# Mutational analysis of a minibinder against nuclear transport factor 2A

The target is nuclear transport factor 2A from land plants (Embryophyta).

Target sequence: MDPDAVAKAFVEHYYSTFDANRPGLVSLYQEGSMLTFEGQKIQGSQNIVAKLTGLPFQQCKHNITTVDCQPSGPAGGMLVFVSGNLQLAGEQHALKFSQMFHLISNQGNYYVFNDIFRLNYA

Starting binder sequence: GYYGVDYEEIKRLVEEVAEKVERGEEVSEETKERLKEALRALMRAATAALGDLAASRAYNGLILRVMVLHKMLNGYSEEERYRFYREYYEALQ

Modelled complex:
Amino acid sequence: MDPDAVAKAFVEHYYSTFDANRPGLVSLYQEGSMLTFEGQKIQGSQNIVAKLTGLPFQQCKHNITTVDCQPSGPAGGMLVFVSGNLQLAGEQHALKFSQMFHLISNQGNYYVFNDIFRLNYA
Amino acid sequence: GYYGVDYEEIKRLVEEVAEKVERGEEVSEETKERLKEALRALMRAATAALGDLAASRAYNGLILRVMVLHKMLNGYSEEERYRFYREYYEALQ
Repeated sequence: MDPDAVAKAFVEHYYSTFDANRPGLVSLYQEGSMLTFEGQKIQGSQNIVAKLTGLPFQQCKHNITTVDCQPSGPAGGMLVFVSGNLQLAGEQHALKFSQMFHLISNQGNYYVFNDIFRLNYA
Repeated sequence: GYYGVDYEEIKRLVEEVAEKVERGEEVSEETKERLKEALRALMRAATAALGDLAASRAYNGLILRVMVLHKMLNGYSEEERYRFYREYYEALQ
């Protein structure tokens, strides 16, 4: 499959799910997955989604500015780097963010194995 | 689980289209429309299956495959991106 098509489709699906149905994100992670959220490390699909659903985001919208991707080694993995703005309901200014996903293929399906999220304060 | 879709039928459609794309063969507008209908059905099924992790992961896998094929067949326009968000939100209703 075309890596750019995969990366863009994944990013659209991930953030649409995050913004509309955050508990649904559990199907995009696995038990071996790890999220680093603003420095906090969380392991396992259930723990990761519990963290994300517990964030003080009542309503939010991710607006994606850039998506970059490249293969990650010989095993068919893919690195995806995202930059954009996070608009929270009731806030005047969107928050800039960056996020890196390491997607791995398992039985033809891609999953998030590693996930690093950072708000860009400067 | 069932959840209102024939998973195997959609999987066969996806595999048929993927083979045509790999061989550089044309995909009819009717088949492209069948892919869009499949995407809508899968999104509804994935939502209905939220308590069934195995089914949710299976539907999510096909969702991603359909989205990839759609982008390869139609390009990556911003207009296509916004249409997908609209269809996804409708499927979650």

Every structure and outcome here reflects a computational prediction of the interface, not a laboratory measurement.

## Helix 3 and its surroundings

Following Met43→Leu + Gly51→Arg + Lys71→Tyr + Met72→Gln in the binder, the complex is predicted to be more stable, and this variant becomes the incumbent. On helix 3, Lys71 lies against target Lys8 and Ala9 and forms a salt bridge with target Glu12; tyrosine keeps the alanine contact and hydrogen-bonds to the glutamate. Met72 rests on target Asp2, whereas Gln72 only grazes target Asp2 and Ala5. Leu43 on helix 2 brushes target His13, and loop position 51 makes no lasting contact. The aromatic ring may suit this flat patch, but no single mutation can take the credit.

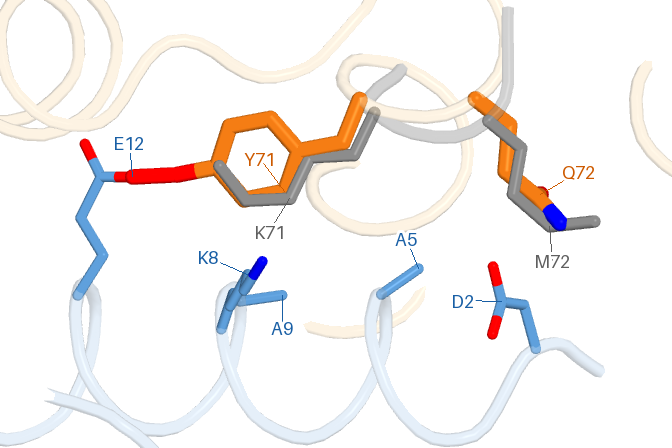
Lys71→Tyr + Met72→Gln near target Asp2, Ala5, Lys8, Ala9 and Glu12, with old side chains in gray, new ones in orange and target residues in blue. The close-ups each come from a single predicted structure, whose polar contacts are dashed; some don't hold up in repeat predictions, and the text doesn't count them.

The effect of Leu43→Asn + Asn60→His + Gly61→Asn + Gln72→Asn on predicted binding is detrimental. Binder Asn60, midway along helix 3, hydrogen-bonds to target His13 and Ser27, and histidine keeps only the former bond. Binder Ser56 bonds to that serine instead and Asn61 meets target Asn109, but binder Leu53 and Tyr76 leave target Ser27 and Lys8, respectively. The new polar contacts apparently fail to offset the losses, and the incumbent stands.

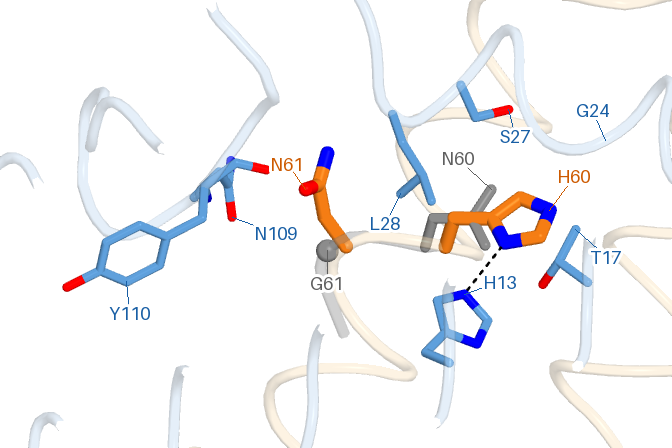
Asn60→His + Gly61→Asn among target residues including His13, Ser27, Leu28 and Asn109.

The model estimates that Ser56→Met + Tyr71→Lys + Tyr76→Arg + Tyr82→Asp greatly diminishes binding, and the set is discarded. The variant cannot be placed reliably on the target, so only the former contacts are known. Tyr71 engages target Ala9 and Glu12, Tyr76 in the following loop leans on target Lys8, and Ser56 and Tyr82 are marginal. An arginine near that lysine could be repelled, although the cause remains unresolved.

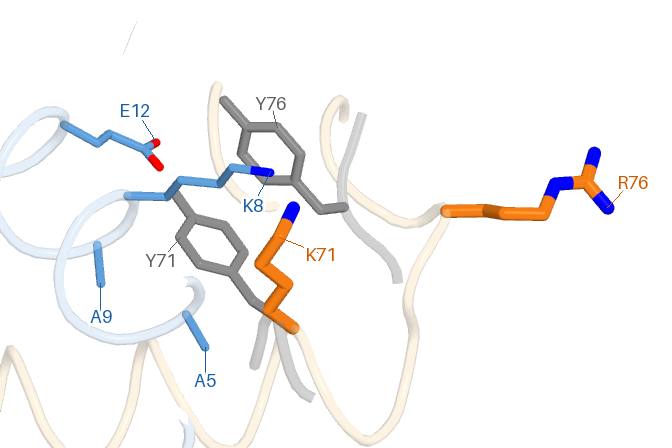
Tyr71→Lys + Tyr76→Arg with target Ala5, Lys8, Ala9 and Glu12.

With Asn60→His alone, the predicted affinity falls, so asparagine stays. Histidine remains against target Leu28 but trades the hydrogen bonds to target His13 and Ser27 for a bond to the backbone of target Tyr110. Farther away, target Lys8 gains a salt bridge with binder Glu78, yet loses binder Tyr76 and approaches the like charge of binder Arg81. Binder Tyr71 also leaves target Ala9. A compact amide, able to donate and accept hydrogen bonds, seems to fit position 60 better than a bulkier ring.

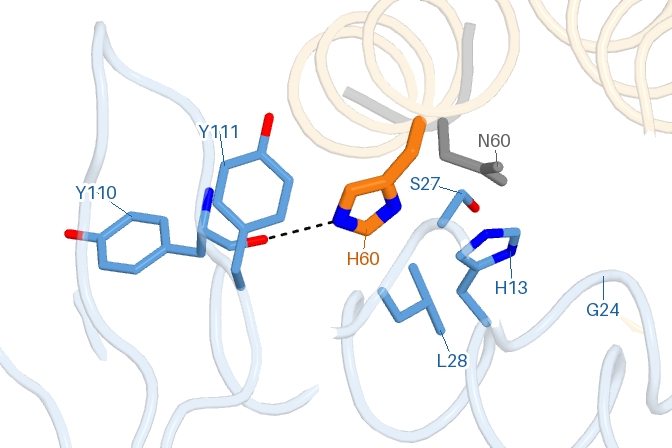
Asn60→His with target residues including His13, Ser27, Leu28 and Tyr110.

Should Arg57→Lys be adopted, the target is expected to be held more weakly, and the incumbent therefore keeps arginine. From helix 3, Arg57 lies against target Ser27 and Tyr111 and hydrogen-bonds to the backbone of target Tyr29. Lysine retains only the serine contact. Because both side chains are positive, the difference probably lies in the reach and hydrogen-bonding geometry of the flat guanidinium group.

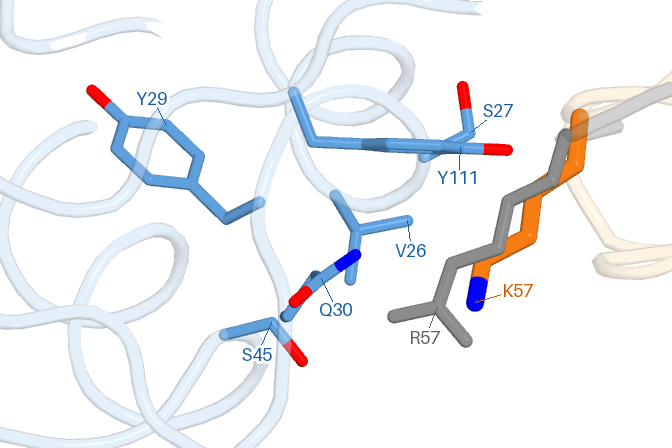
Arg57→Lys with target residues including Ser27, Tyr29, Ser45 and Tyr111.

## The junction of helices 3 and 4

On assessment, Tyr76→Phe + Tyr82→Glu seems to help predicted binding greatly, and both mutations enter the incumbent. Tyr76 in the loop rests on target Lys8, and Tyr82 on helix 4 skims target Glu12 and Ile64, but neither replacement touches the target consistently. The gains arise elsewhere: binder Arg57 hydrogen-bonds to target Ser45, and binder Arg81 forms a salt bridge with target Glu12. Meanwhile, binder Tyr85 shifts from target Glu12 to Asp19, and binder Leu53 leaves target Ser27. This suggests that the binder settles differently, with the share of each mutation unknown.

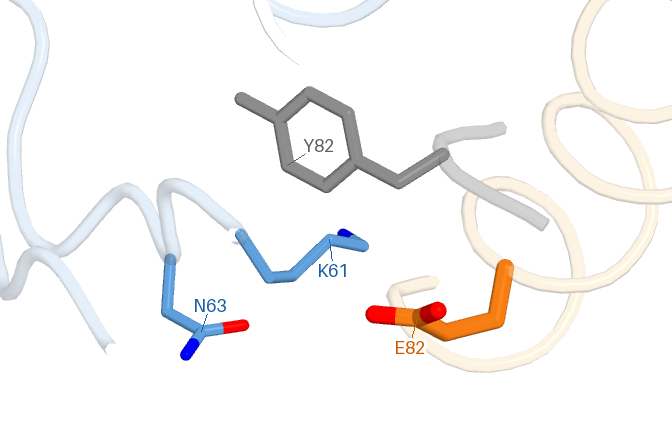
Tyr82→Glu near target Lys61 and Asn63, with the old binder superposed on the new pose.

Following Asn74→Pro, the modelled complex is more stable, and the proline is carried forward. This loop position has no persistent target contact before or after. Binder Tyr71 gains contact with target Ala5, while binder Tyr85 withdraws from target Asp19 and Ala20. Proline restricts the backbone and may steady the turn between the helices, though the contacts alone do not explain the gain.

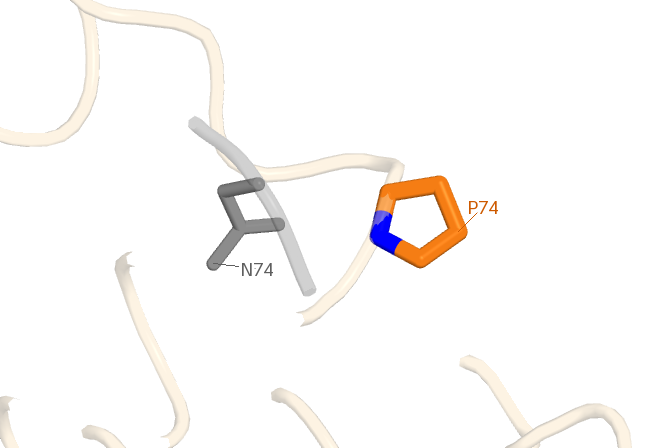
Asn74→Pro, with the old binder superposed on the new pose and no target residue near enough to draw.

## Helices 2 and 3

The effect of Met67→Leu on computed binding is unfavorable, and methionine is retained. Met67 on helix 3 spans target Ala9, Glu12 and His13, whereas leucine misses the glutamate. New hydrogen bonds from binder Asn60 to target Ser27 and from binder Tyr88 to target His13 do not rescue the variant. The longer, unbranched methionine may follow the target helix more closely.

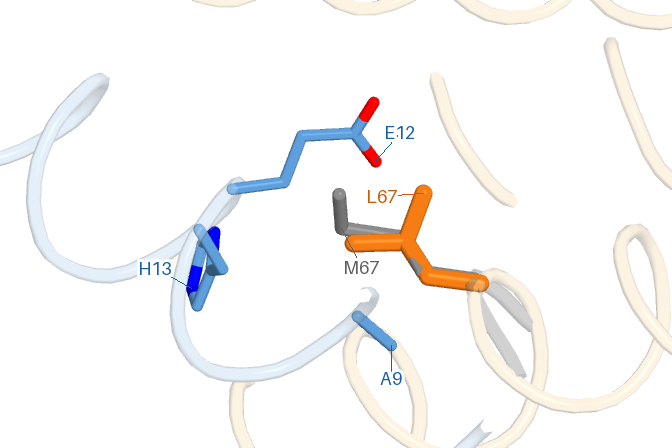
Met67→Leu facing target Ala9, Glu12 and His13.

The model estimates that Ala54→Glu leaves binding about the same, and the mutation is not taken up. Neither side chain at this helix 3 position engages the target steadily, and the only addition is a contact between binder Gln72 and target Ala5. The position probably faces solvent, where a charge is easily accommodated.

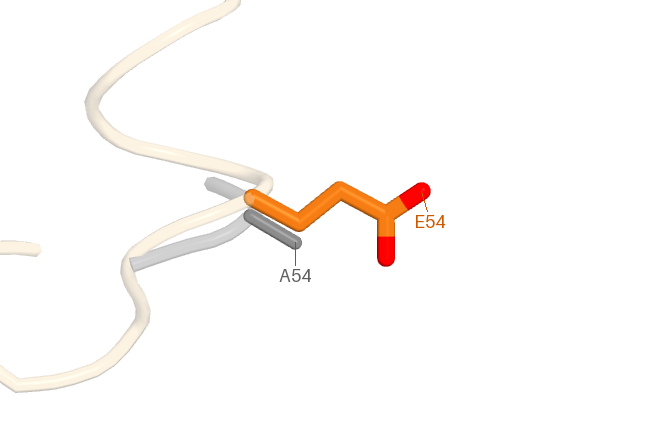
Ala54→Glu, with no target residue within drawing distance.

With Leu43→Ile, the predicted affinity falls sharply, and leucine remains. The faint contact between this helix 2 position and target His13 disappears, while binder Gln72 settles against target Asp2 and Ala5. Such small differences do not account for so large a loss. Isoleucine branches next to the backbone and might disturb the helix or its packing within the binder.

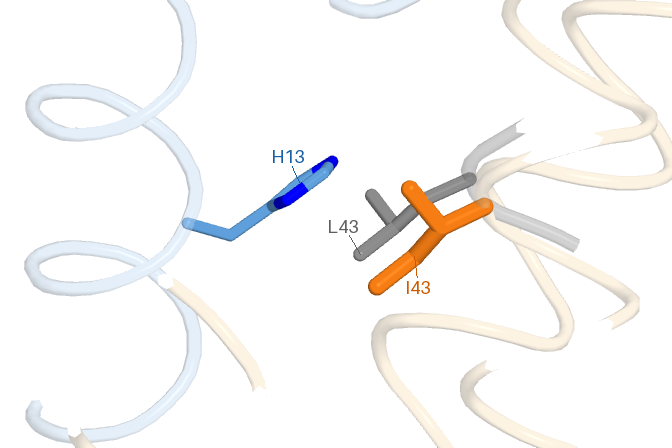
Leu43→Ile near target His13.

Should Asn60→Ala + Phe84→Arg be adopted, the target is predicted to be held more weakly, so the pair is set aside. Alanine cannot reproduce the hydrogen bond from Asn60 to target His13 and scarcely reaches target Ser27 and Leu28. Binder Met67 also loses target His13. Position 84 on helix 4 has no regular contact in either form, which makes the missing amide the likelier cause, although this round does not isolate it.

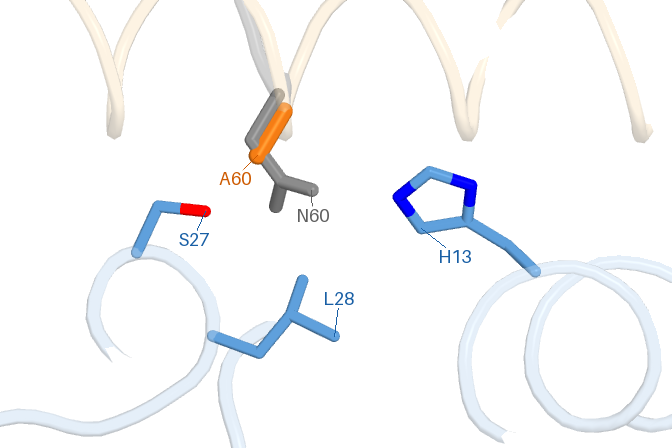
Asn60→Ala with target His13, Ser27 and Leu28.

Examined alone, Tyr71→Trp seems to hurt predicted binding severely and is rejected. Both rings cover target Ala5, Lys8 and Ala9, and binder Gln72 gains contact with target Ala5, so the contacts offer no clear explanation. The larger indole may fit less comfortably, and it lacks the hydroxyl with which tyrosine can reach target Glu12.

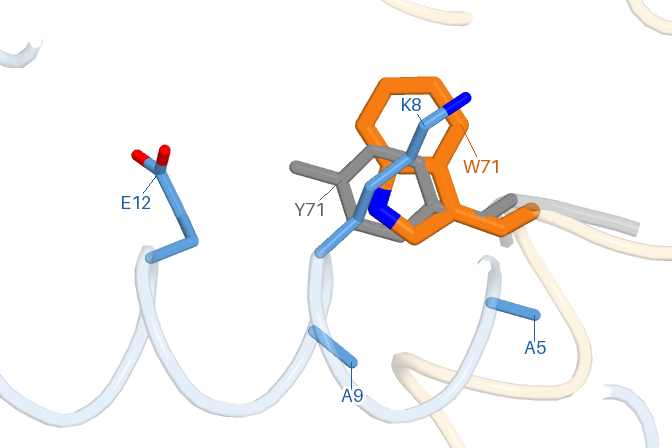
Tyr71→Trp beside target Ala5, Lys8, Ala9 and Glu12.

Following Thr47→Asn + Ser56→Trp + Arg57→Gln + Asn60→Thr, the complex is predicted to be far less stable, and the incumbent is unchanged. No dependable binding arrangement emerges. In the incumbent, Thr47 and Ser56 only brush target Asn21 and Ser27, respectively, but Arg57 hydrogen-bonds to target Tyr29 and Ser45, and Asn60 to target His13. Replacing both polar anchors plausibly contributes, as might crowding by tryptophan.

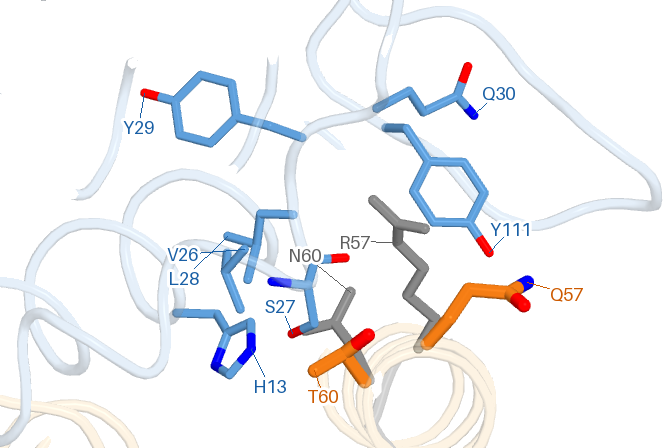
Arg57→Gln + Asn60→Thr near target residues including His13, Ser27 and Tyr29, with the variant superposed on the earlier design's pose.

The effect of Thr47→Val on predicted binding is favorable, and valine joins the incumbent. Threonine on helix 2 lightly touches target Asn21, whereas valine has no sustained contact. Elsewhere, binder Asn60 regains its bond to target Ser27, binder Arg65 meets target Gly108 and binder Gln72 meets target Asp2, though binder Met67 loses target His13. Exchanging a hydroxyl for a methyl group may improve internal packing and so adjust helix 3 indirectly.

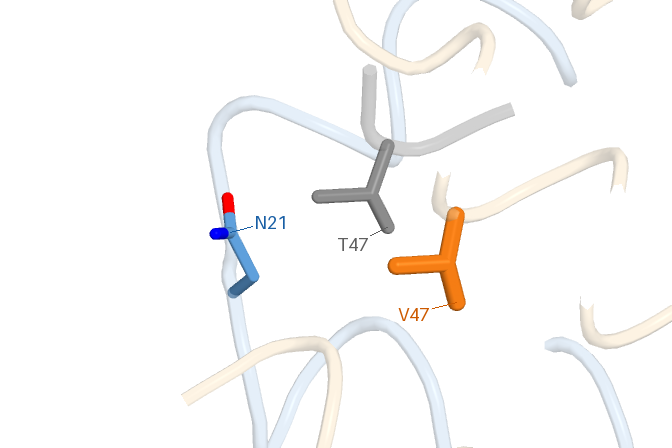
Thr47→Val near target Asn21.

## The aromatic face of helix 4

The model estimates that Tyr85→Phe strongly diminishes binding, so tyrosine is kept. Tyr85 lies across target Glu12, His13 and Ser16 and hydrogen-bonds to the histidine; phenylalanine holds only the glutamate contact. Binder Tyr89 bonds to target His13 instead, but the bonds from binder Arg57 to target Ser45 and from binder Tyr71 to target Glu12 vanish. Since only a hydroxyl is removed, that group probably helps align the wider interface.

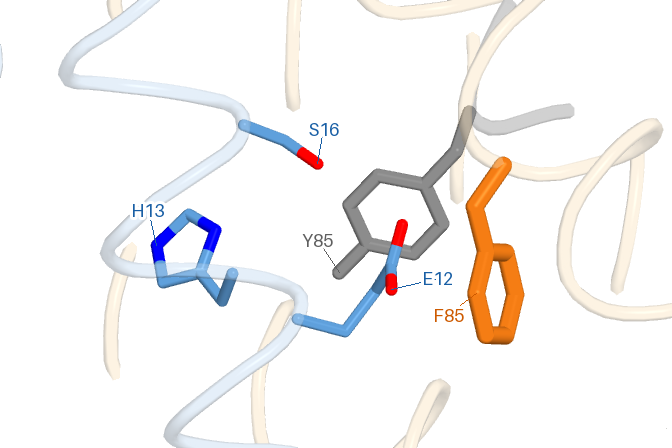
Tyr85→Phe with target Glu12, His13 and Ser16.

With Tyr89→Gln, the computed affinity drops steeply, and the incumbent again stands. The ring covers target Asp19 and Ala20, whereas glutamine hydrogen-bonds to target Ser16. Binder Tyr88 gains a bond to target His13, but binder Tyr85 loses its own, and the salt bridge between binder Arg81 and target Glu12 breaks. A flexible polar side chain appears to be a poor substitute for a broad surface that helps seat helix 4.

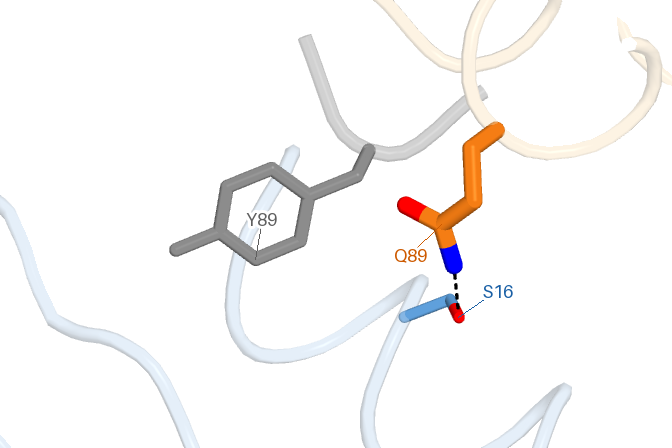
Tyr89→Gln near target Ser16, with the old binder superposed on the new pose.

## Helix 3 and the target's terminal regions

Should Ile10→Val + Gly61→Ser + Tyr71→Arg + Pro74→Gly be adopted, a weaker hold on the target is expected, and none is retained. Ser61 turns a glancing contact with target Asn109 into a hydrogen bond. Arg71 replaces the hydrogen bond to target Glu12 with a salt bridge but gives up target Ala9. Positions 10, on helix 1, and 74 remain off the interface. Loss of the ring and a looser loop are both plausible causes, consistent with earlier rounds but inseparable here.

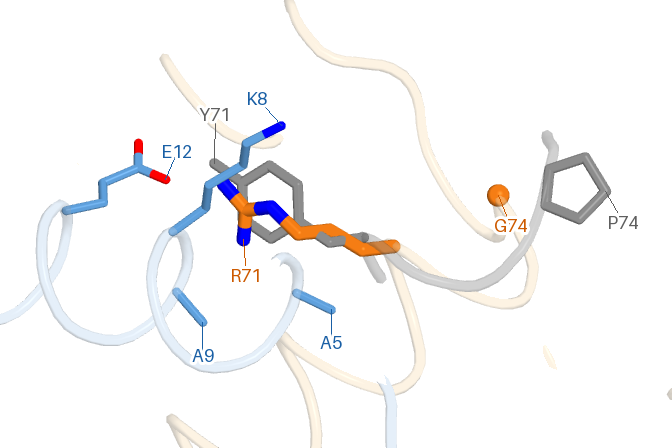
Tyr71→Arg + Pro74→Gly with target Ala5, Lys8, Ala9 and Glu12.

Taken together, Asn60→Tyr + Leu62→Gln + Arg65→Leu + Tyr88→Gln seems to hurt predicted binding greatly and is not carried forward. The variant's position on the target is too uncertain to assign contacts. It removes the amide of Asn60, which bridges target His13 and Ser27, and the ring of Tyr88, which covers target His13 and Ser16 and hydrogen-bonds to target Thr17. In the incumbent, Arg65 also rests on target Gly108, and Leu62 grazes target Asn109. The bulk at position 60 is suspect, but any of these mutations could contribute.

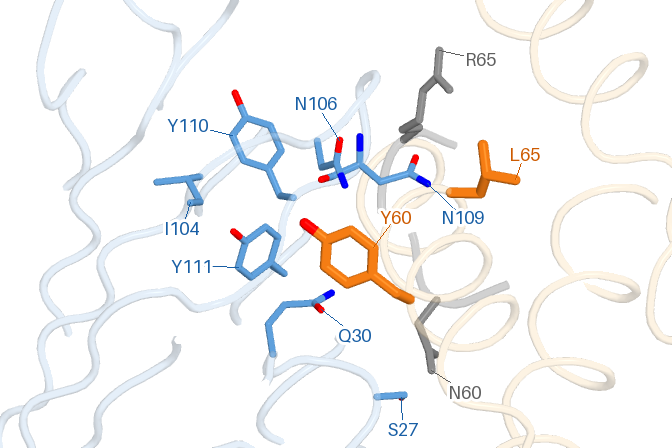
Asn60→Tyr + Arg65→Leu near target residues including Ser27, Asn109 and Tyr110, with the variant superposed on the earlier design's pose.

## The interface as a whole

The best design is the incumbent established by Thr47→Val, which is predicted to bind far better than the starting binder. It carries Met43→Leu + Thr47→Val + Gly51→Arg + Lys71→Tyr + Met72→Gln + Asn74→Pro + Tyr76→Phe + Tyr82→Glu, and its interface is modelled with confidence.

Final binder sequence: GYYGVDYEEIKRLVEEVAEKVERGEEVSEETKERLKEALRALLRAAVAALRDLAASRAYNGLILRVMVLHYQLPGFSEEERERFYREYYEALQ

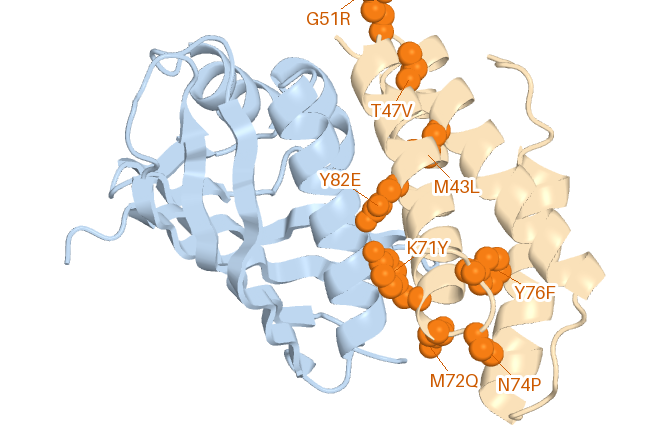
The whole final complex, with the target in pale blue, the binder in pale orange and side chains that differ from the start as orange spheres.

The predictions favor a binder that presents helices 3 and 4 to the target's first helix and the stretch around target Ser27. On helix 3, they favor arginine at 57 to reach target Ser45 and the backbone of target Tyr29, and a small amide at 60 between target His13 and Ser27. Flexible methionine suits 67, and tyrosine at 71 covers target Ala5 and Ala9 while bonding to target Glu12. Binder Leu53, Ile63, Leu64 and Val68 supply nonpolar packing, although alternatives there are untested.

On helix 4, the predictions favor a tyrosine hydroxyl at 85 for target His13 and a tyrosine ring at 89 over target Asp19 and Ala20. Binder Arg81 pairs with target Glu12, and binder Tyr88 and Leu92 extend the interface toward target Thr17 and Asn21. Residues with little direct contact also matter, with preferences for Leu43, Val47, Pro74 and the combination of Phe76 with Glu82.

The predictions discourage replacing several anchors at once, as well as histidine at 60 and glutamine at 89. They also discourage seemingly conservative exchanges: isoleucine at 43, lysine at 57, leucine at 67, tryptophan at 71 and phenylalanine at 85. At these positions, exact shape and hydrogen-bonding capacity appear to matter more than broad chemical class.